The starting design was a 113-residue nanobody, modelled against an ISLre2 family transposase from Paenibacillus (possibly just one domain of it), which it gripped mainly with its CDR2 and CDR3 loops. Nothing here was measured in a laboratory: the structures and the effects on binding are all computational predictions.

Target sequence: MSHFTTIMPTMKELEQWIFRKMQEEFASAMKKVLEMLDQQILEQRDRERYRVKEEREASVNTVFGNIRFKRRLYHDRQSGKYVYLLDRMLQFEGRGKVSPYLEETAIVFASQGPSYRDSAKRLEQL

Starting nanobody: EVQLVESGGGVVQPGGSLRLSCVASRITSNLAAVAWYRQTPGNQRDWLATILFYDLTGYADSVKGRFTVSRDNAKNTVYLQMNSLRPEDTALYYCRDLINDYWGQGTLVTVSS

Backbone model:
């Protein structure tokens, strides 16, 4: 972090440091919540139907940054298929690496990009 | 396979209230994570409210402030309290076990003069 390579931080360096620190804290909290929900699913599921196969890590880009969390893969004895019950419960199954909230935020930025001075600024810099 | 049973539907005047219930049809089923949906003819089921572990709740904008989801663990029952009902709330209402992906058969709510 360039803040510690100077005697005094710039306003930009301070803003960047604070933003990153807050993202880290929120991402950590979100990871804990996701893993708590997965533990409750393990305890509350229909055990006759869903057999734990293994624990696997997911990586998801959110508005808080990238979040890595562990959740369980289950064998569904009724269908014969494998399923992440946490992902299904949160309606995240098969959605790739971008959370719904981040996806909505990115659509807003794309809509503003062509009509914003940031687009002209990018062209001047290339 | 049907594992949940909704009840409490009926006919009510605009501005009225109803409380829907969702119970597990099998003693071994838990209602730890449940969502409510509604459906009108020719349309998809619309999400209304969710109650998760630790009583974490969420609501669709269309019902926020009017509907309340709650759980009674002693009775293994989830409720949807519906207040300030409007004619557009007329629909077939379903509960869904979000962990196991079980649905009930639905209970009809009709809001009319």
């Amino acid at each position: 972090m360039s803040h510690f390579t100077t005697i005094m931080p710039t306003m930009k360096e301070l803003e960047q440091w604070i933003f990153r620190k807050m993202q880290e804290e929120f991402a950590s909290a979100m990871k804990k919540v996701l893993e708590m929900l997965d533990q409750q699913i393990l305890e509350q599921r229909d055990r006759e139907r869903y057999r734990v196969k293994e624990e696997r890590e997911a990586s998801v880009n959110t508005v808080f940054g990238n979040i890595r969390f562990k959740r369980r893969l289950y064998h569904d004895r009724q269908s014969g298929k494998y399923v992440y019950l946490l992902d299904r419960m949160l309606q995240f199954e098969g959605r790739g690496k971008v959370s719904p909230y981040l996806e909505e935020t990115a659509i807003v930025f794309a809509s503003q990009g062509p009509s914003y001075r940031d687009s002209a600024k990018r062209l001047e810099q290339l | 396979e049907v594992q949940l049973v909704e009840s409490g539907g009926g006919v009510v005047q605009p501005g009225g209230s109803l409380r829907l219930s969702c119970v597990a049809s099998r003693i071994t089923s838990n209602l730890a994570a449940v969502a409510w949906y509604r459906q009108t003819p020719g349309n998809q089921r619309d999400w209304l409210a969710t109650i998760l572990f630790y009583d974490l709740t969420g609501y669709a904008d269309s019902v926020k402030g009017r509907f309340t989801v709650s759980r009674d663990n002693a009775k293994n029952t989830v409720y949807l309290q519906m207040n300030s009902l409007r004619p557009e709330d007329t629909a077939l209402y379903y509960c869904r076990d979000l962990i196991n992906d079980y649905w009930g058969q639905g209970t009809l709510v009709t809001v009319s003069s």

Residues are numbered sequentially along each chain, not by an antibody scheme. The binder's CDR2 lay against a target helix bearing Met36, Leu37, Gln40, Ile41 and Gln44, and CDR1 touched that helix at Gln44. CDR3 reached the adjoining loop around Asp46 and the strand residue Tyr50. Both CDR2 and CDR3 also met a second target helix, which carried Arg88 and Met89.

The first trial changed binder phenylalanine 53 to tyrosine and asparagine 100 to arginine. Phe53 had rested on the target's Leu37, Gln40, Ile41, Gln44 and Met89, while Asn100 had fitted against Asp46 and Tyr50, hydrogen bonding to the backbone of Asp46 and, through its own backbone, to Tyr50. The result was a large predicted loss, and the variant could not be placed reliably. The long arginine may not have fitted, but the two effects could not be separated.

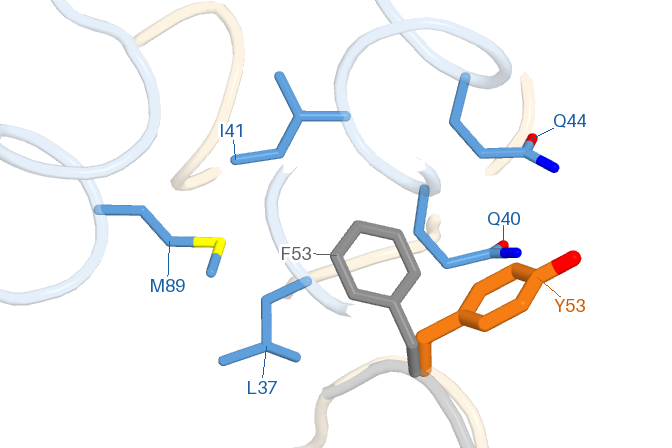
Phenylalanine 53 to tyrosine, laid onto the earlier pose near target Leu37, Gln40 and Met89, with the old side chain gray, the new one orange and target residues blue. Only one of the repeated predictions is pictured each time, with dashes for its possible hydrogen bonds; the text follows the consensus of the predictions, so the two can differ.

Trial 2 changed tyrosine 54 to glycine and asparagine 100 to glycine. Tyr54 had leaned on the target's Met36 and Gln40, with a hydrogen bond to the latter, and Asn100 had held Asp46 and Tyr50. The modelled interaction got much weaker, and no dependable pose emerged. Removing both side chains probably cost packing and hydrogen bonds in two loops at once.

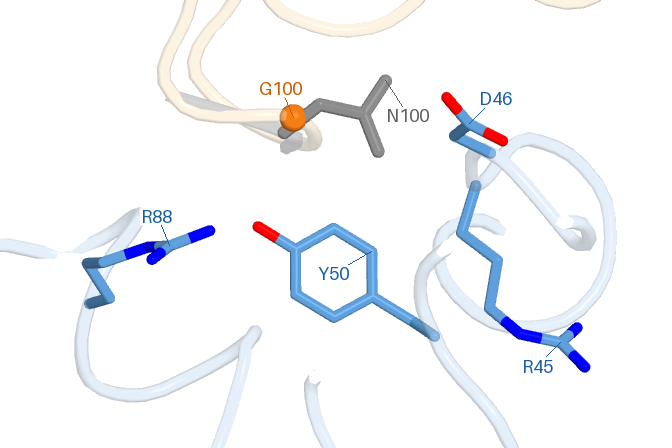
Asparagine 100 to glycine, laid onto the earlier pose near target Arg45, Asp46 and Tyr50.

Trial 3 paired phenylalanine 53 to aspartate with isoleucine 99 to glutamine. Phe53 had covered the patch around target Leu37, and Ile99 had nestled against Ile41 and Arg45 while its backbone hydrogen bonded to Arg88. The pair was predicted to diminish binding sharply, leaving the pose uncertain. Polar groups are costly to bury against hydrocarbon surfaces, which could have counted against either mutation.

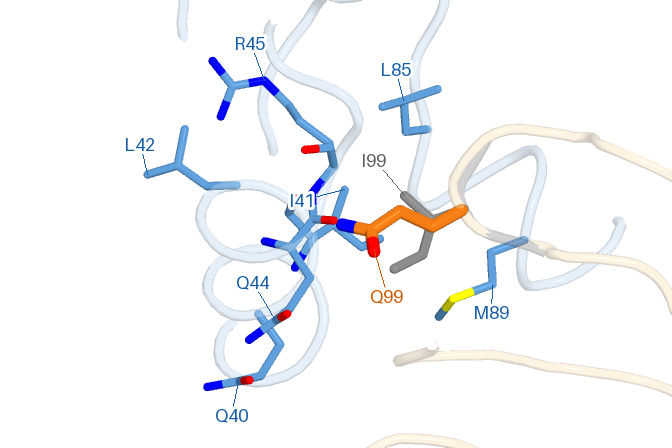
Isoleucine 99 to glutamine, laid onto the earlier pose among target Ile41, Gln44 and Arg45.

In trial 4, leucine 98 went to isoleucine and tyrosine 102 to lysine. Leu98 had touched the target's Met89, and Tyr102 had hydrogen bonded to Asp46 while lying against Arg49. This brought a predicted loss. Ile98 still reached Met89, but Lys102 found no lasting partner, perhaps because Arg49 repelled it. Elsewhere, binder Trp47 met target Gln91, but the Tyr54 hydrogen bond and Asn100's packing on Tyr50 disappeared, and binder Arg96 came near the similarly charged Arg88.

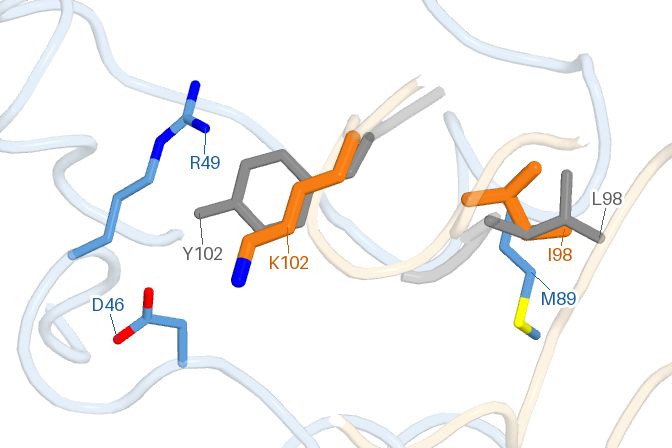
Tyrosine 102 to lysine and leucine 98 to isoleucine, with target Asp46, Arg49 and Met89.

Trial 5 changed asparagine 30 to serine and leucine 98 to methionine. Asn30 had hydrogen bonded to the target's Gln44, and Leu98 had sat against Met89. The combination was predicted to boost binding and became the running best. The pose shifted, with Ser30 only grazing Gln44 and Met98 reaching both Met89 and Gln91. Methionine's longer, flexible chain may have suited this surface, though neither mutation was tried alone.

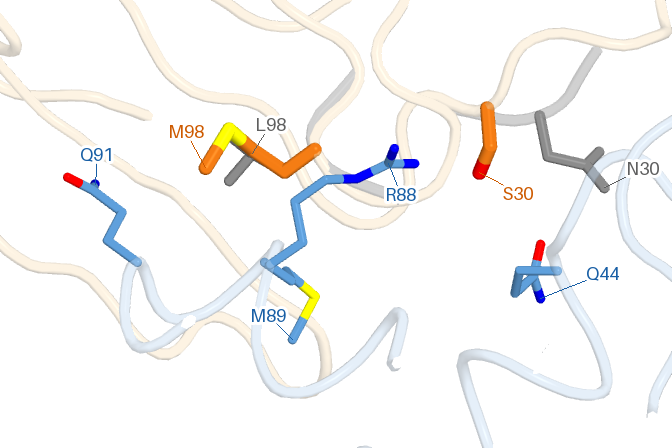
Leucine 98 to methionine and asparagine 30 to serine, with target Gln44, Met89 and Gln91.

Trial 6 made one mutation, asparagine 100 to phenylalanine. In the running best, Asn100 was tucked against the target's Arg45, Asp46 and Tyr50, hydrogen bonding to the Asp46 backbone and using its own backbone to bond to Arg49 and Tyr50. A large predicted loss followed, with no trustworthy pose. The ring could not replace the amide's hydrogen bonding and was probably too bulky as well.

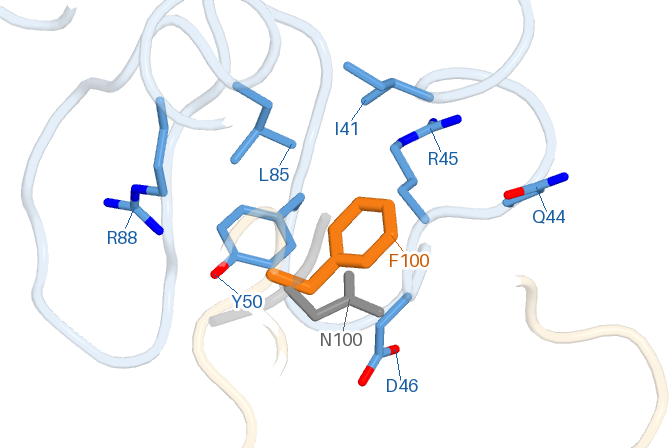
Asparagine 100 to phenylalanine, with target Arg45, Asp46 and Tyr50.

Trial 7 combined threonine 50 to isoleucine with asparagine 100 to leucine. Binder Thr50 had made no consistent contact, whereas Asn100 had engaged the target loop around Asp46. The modelled interaction became far weaker, and the binder's placement was unresolved. Leucine is close to asparagine in size, so the result suggested a need for polarity, although Ile50 may have contributed.

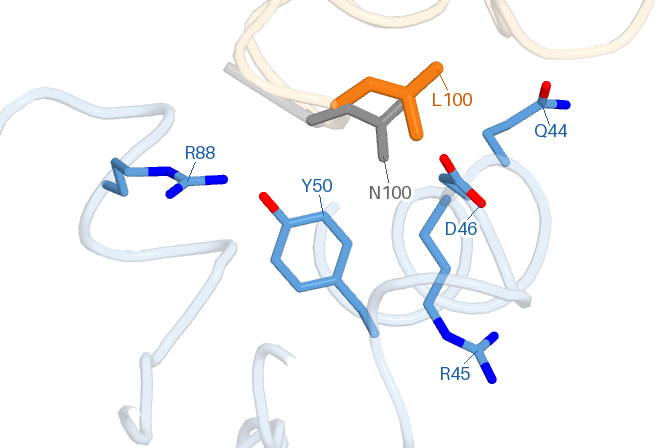
Asparagine 100 to leucine, laid onto the earlier pose near target Arg45, Asp46 and Tyr50.

Trial 8 changed leucine 56 to phenylalanine and tyrosine 102 to aspartate. Leu56 had just brushed the target's Leu37, and Tyr102 had engaged Asp46 and Arg49. These mutations were predicted to diminish binding. Yet Phe56 lay against Val33 and Leu37, Asp102 formed a salt bridge with Arg49, and binder Asp101 and Trp47 gained contacts with Arg88 and Gln91, respectively. Perhaps these did not repay trading tyrosine's hydrogen bond for a negative charge near Asp46.

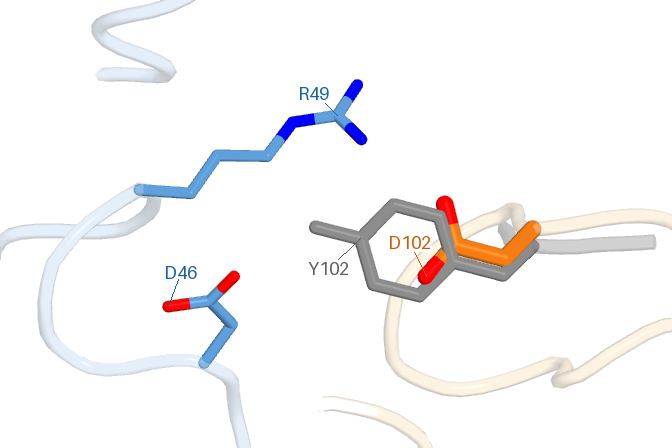
Tyrosine 102 to aspartate, with target Asp46 and Arg49.

Trial 9 changed arginine 96 to tryptophan, at a binder position with no stable target contact. The modelled interaction got weaker. Trp96 found no partner either, and the pose moved. The contacts did not explain the loss, though the bulky ring may have disturbed the base of CDR3.

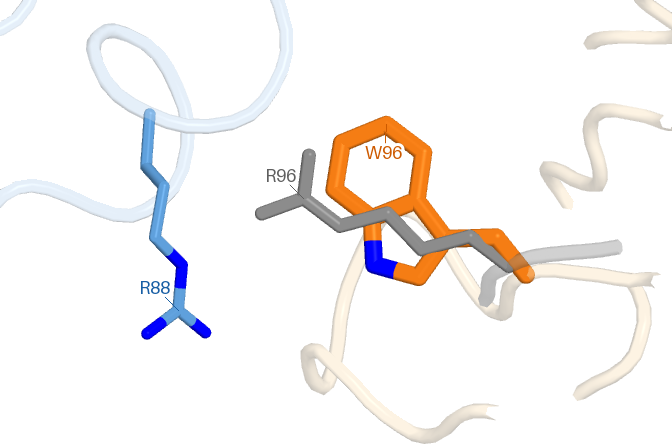
Arginine 96 to tryptophan, with target Arg88.

Trial 10 tested asparagine 100 to glycine alone, removing the side chain that had met the target's Arg45, Asp46 and Tyr50. The predicted loss was large. Gly100 kept the backbone hydrogen bonds to Arg49 and Tyr50 but lost the packing and the bond to Asp46. Binder Ala32 also left Gln44, while Ser30 gained a hydrogen bond to Gln44 and Asp101 a salt bridge with Arg88. Because the backbone bonds survived, the asparagine side chain itself appeared to be what mattered.

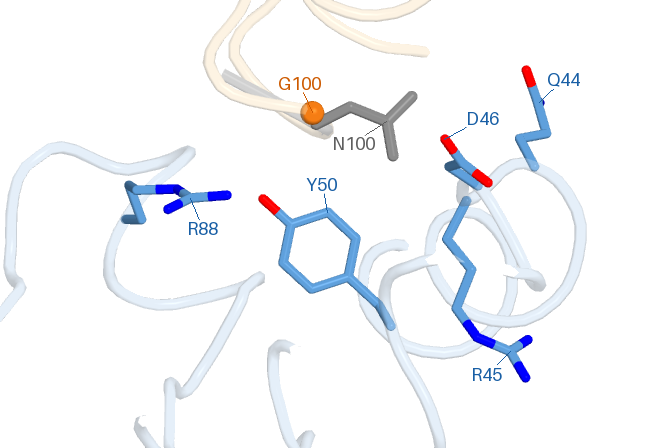
Asparagine 100 to glycine, with target Arg45, Asp46 and Tyr50.

In trial 11, leucine 52 went to methionine and methionine 98 to asparagine. Both original residues had touched the target's Met89, and Met98 had also reached Gln91. Predicted binding was essentially unchanged, so the running best stayed. Met52 settled against Leu90 instead, Asn98 only skimmed Met89, and Ser30 hydrogen bonded to Gln44. Gains and losses may have cancelled, suggesting some latitude here.

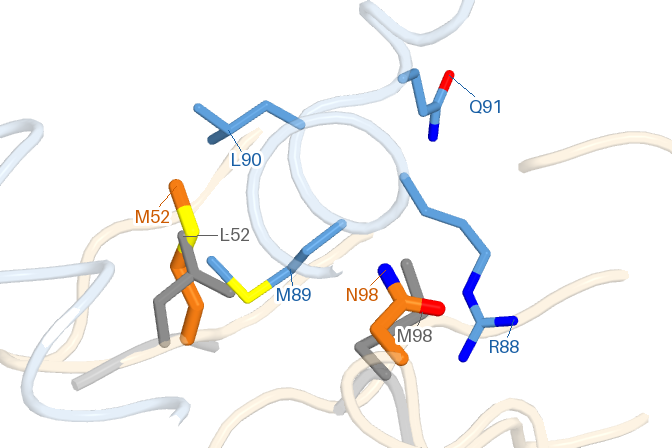
Leucine 52 to methionine and methionine 98 to asparagine, with target Met89, Leu90 and Gln91.

Trial 12 changed asparagine 100 to proline, replacing the residue that had bonded to the target's Asp46, Arg49 and Tyr50. This was predicted to diminish binding greatly, and no convincing pose was found. Proline has neither a side-chain amide nor a backbone NH, so it probably disrupted both kinds of hydrogen bond.

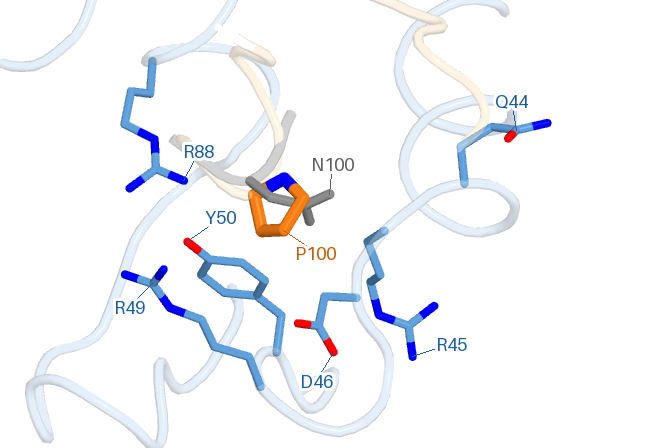
Asparagine 100 to proline, laid onto the earlier pose near target Asp46, Arg49 and Tyr50.

Trial 13 changed phenylalanine 53 to proline. Phe53 had spread across the target's Leu37, Gln40, Ile41, Gln44 and Met89. The mutation gave a predicted gain and was carried into the running best. Pro53 touched only Leu37 and Gln40, and Ser30 gained a hydrogen bond to Gln44. The compact, nonpolar ring may have stiffened CDR2 or let the binder settle more comfortably, despite touching less of the target.

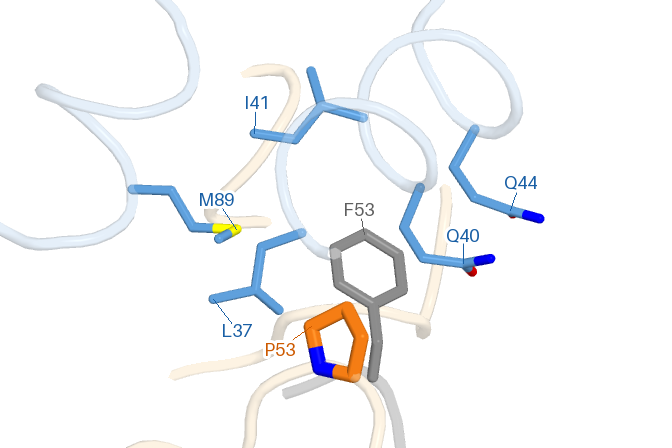
Phenylalanine 53 to proline, with target Leu37, Gln40, Ile41, Gln44 and Met89.

Trial 14 paired leucine 52 to glycine with tyrosine 54 to serine. Leu52 had rested on the target's Met89, and Tyr54 now covered Met36, Leu37 and Gln40. The outcome was a predicted loss. Gly52 lost contact and Ser54 scarcely reached Met36 and Gln40, while binder Trp47 met Gln91 and Arg96 approached Arg88. The smaller residues probably left hydrophobic surface uncovered on both helices.

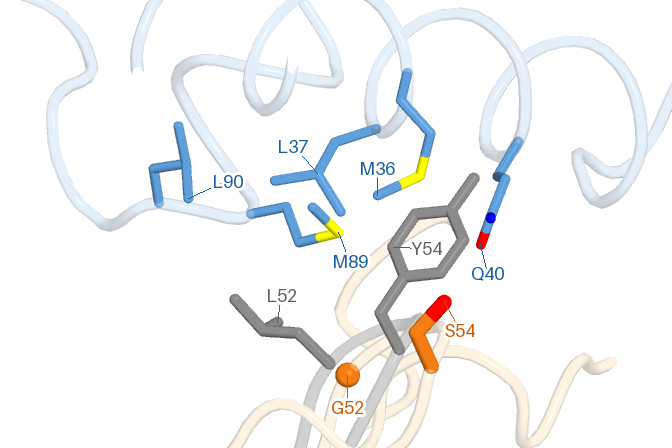
Tyrosine 54 to serine and leucine 52 to glycine, with target Met36, Leu37, Gln40 and Met89.

Trial 15 changed tyrosine 54 to phenylalanine and isoleucine 99 to leucine. Tyr54 had lain on the target's Met36, Leu37 and Gln40, and Ile99 on Ile41, Gln44 and Arg45, with a backbone hydrogen bond to Arg88. The modelled interaction got much weaker. Both new residues kept the same partners, so the contacts offered no explanation. Either tyrosine's hydroxyl or isoleucine's particular branching might have mattered.

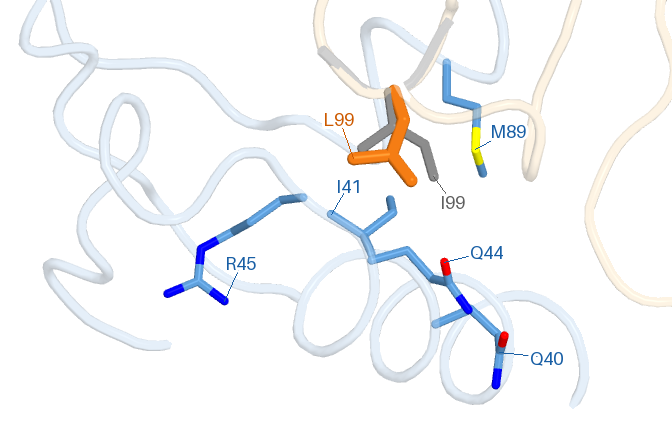
Isoleucine 99 to leucine, with target Ile41, Gln44 and Arg45.

Trial 16 changed threonine 50 to serine and leucine 56 to isoleucine. Binder Thr50 still had no regular partner, while Leu56 now sat against the target's Leu37. The pair was predicted to boost binding and became the running best. Ser50 lightly touched Gln91 and Ile56 stayed on Leu37. A subtly better fit was plausible, but such small contact changes could not show which mutation helped.

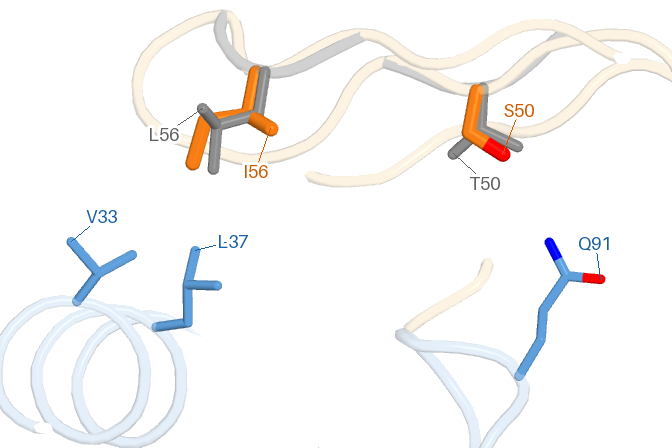
Leucine 56 to isoleucine and threonine 50 to serine, with target Val33, Leu37 and Gln91.

That design was the best overall, carrying Ser30, Ser50, Pro53, Ile56 and Met98. It had a confidently modelled interface and a large predicted gain over the start.

Final nanobody: EVQLVESGGGVVQPGGSLRLSCVASRITSSLAAVAWYRQTPGNQRDWLASILPYDITGYADSVKGRFTVSRDNAKNTVYLQMNSLRPEDTALYYCRDMINDYWGQGTLVTVSS

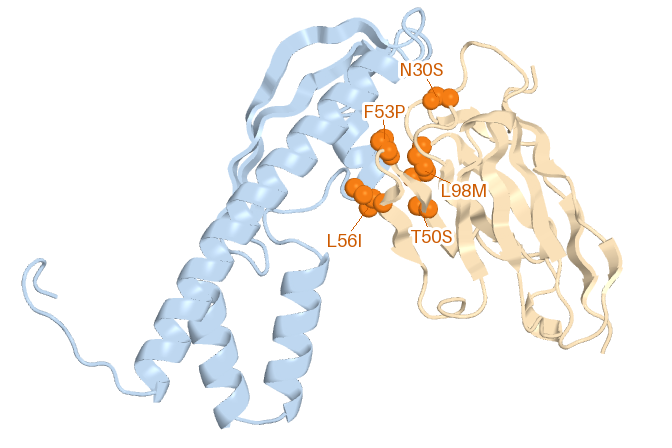
The final complex, with the target pale blue, the binder pale orange and side chains that differ from the start as orange spheres.

Against this target, the predictions favor above all a small, polar asparagine at binder position 100, hydrogen bonding into the target's Asp46 to Tyr50 segment. Every replacement tried brought a large predicted loss, including phenylalanine, glycine and proline on their own. Around it, they favor Ile99 against target Ile41, Asp101 paired with Arg88, and Tyr102 spanning Asp46 and Arg49, although Asp101 was never varied and the other two changed only in pairs.

On the target helices, the predictions favor a compact proline at binder position 53, tyrosine at 54 and isoleucine at 56 around Leu37, with hydrophobic residues such as Leu52 and Met98 over Met89. Serines at 30 and 50 belonged to pairs with predicted gains. The changes to avoid, mostly on the evidence of paired mutations, are charges at 53 or 102, shrinking 52 and 54 together, tryptophan at 96, and even conservative swaps at 54 and 99 in combination.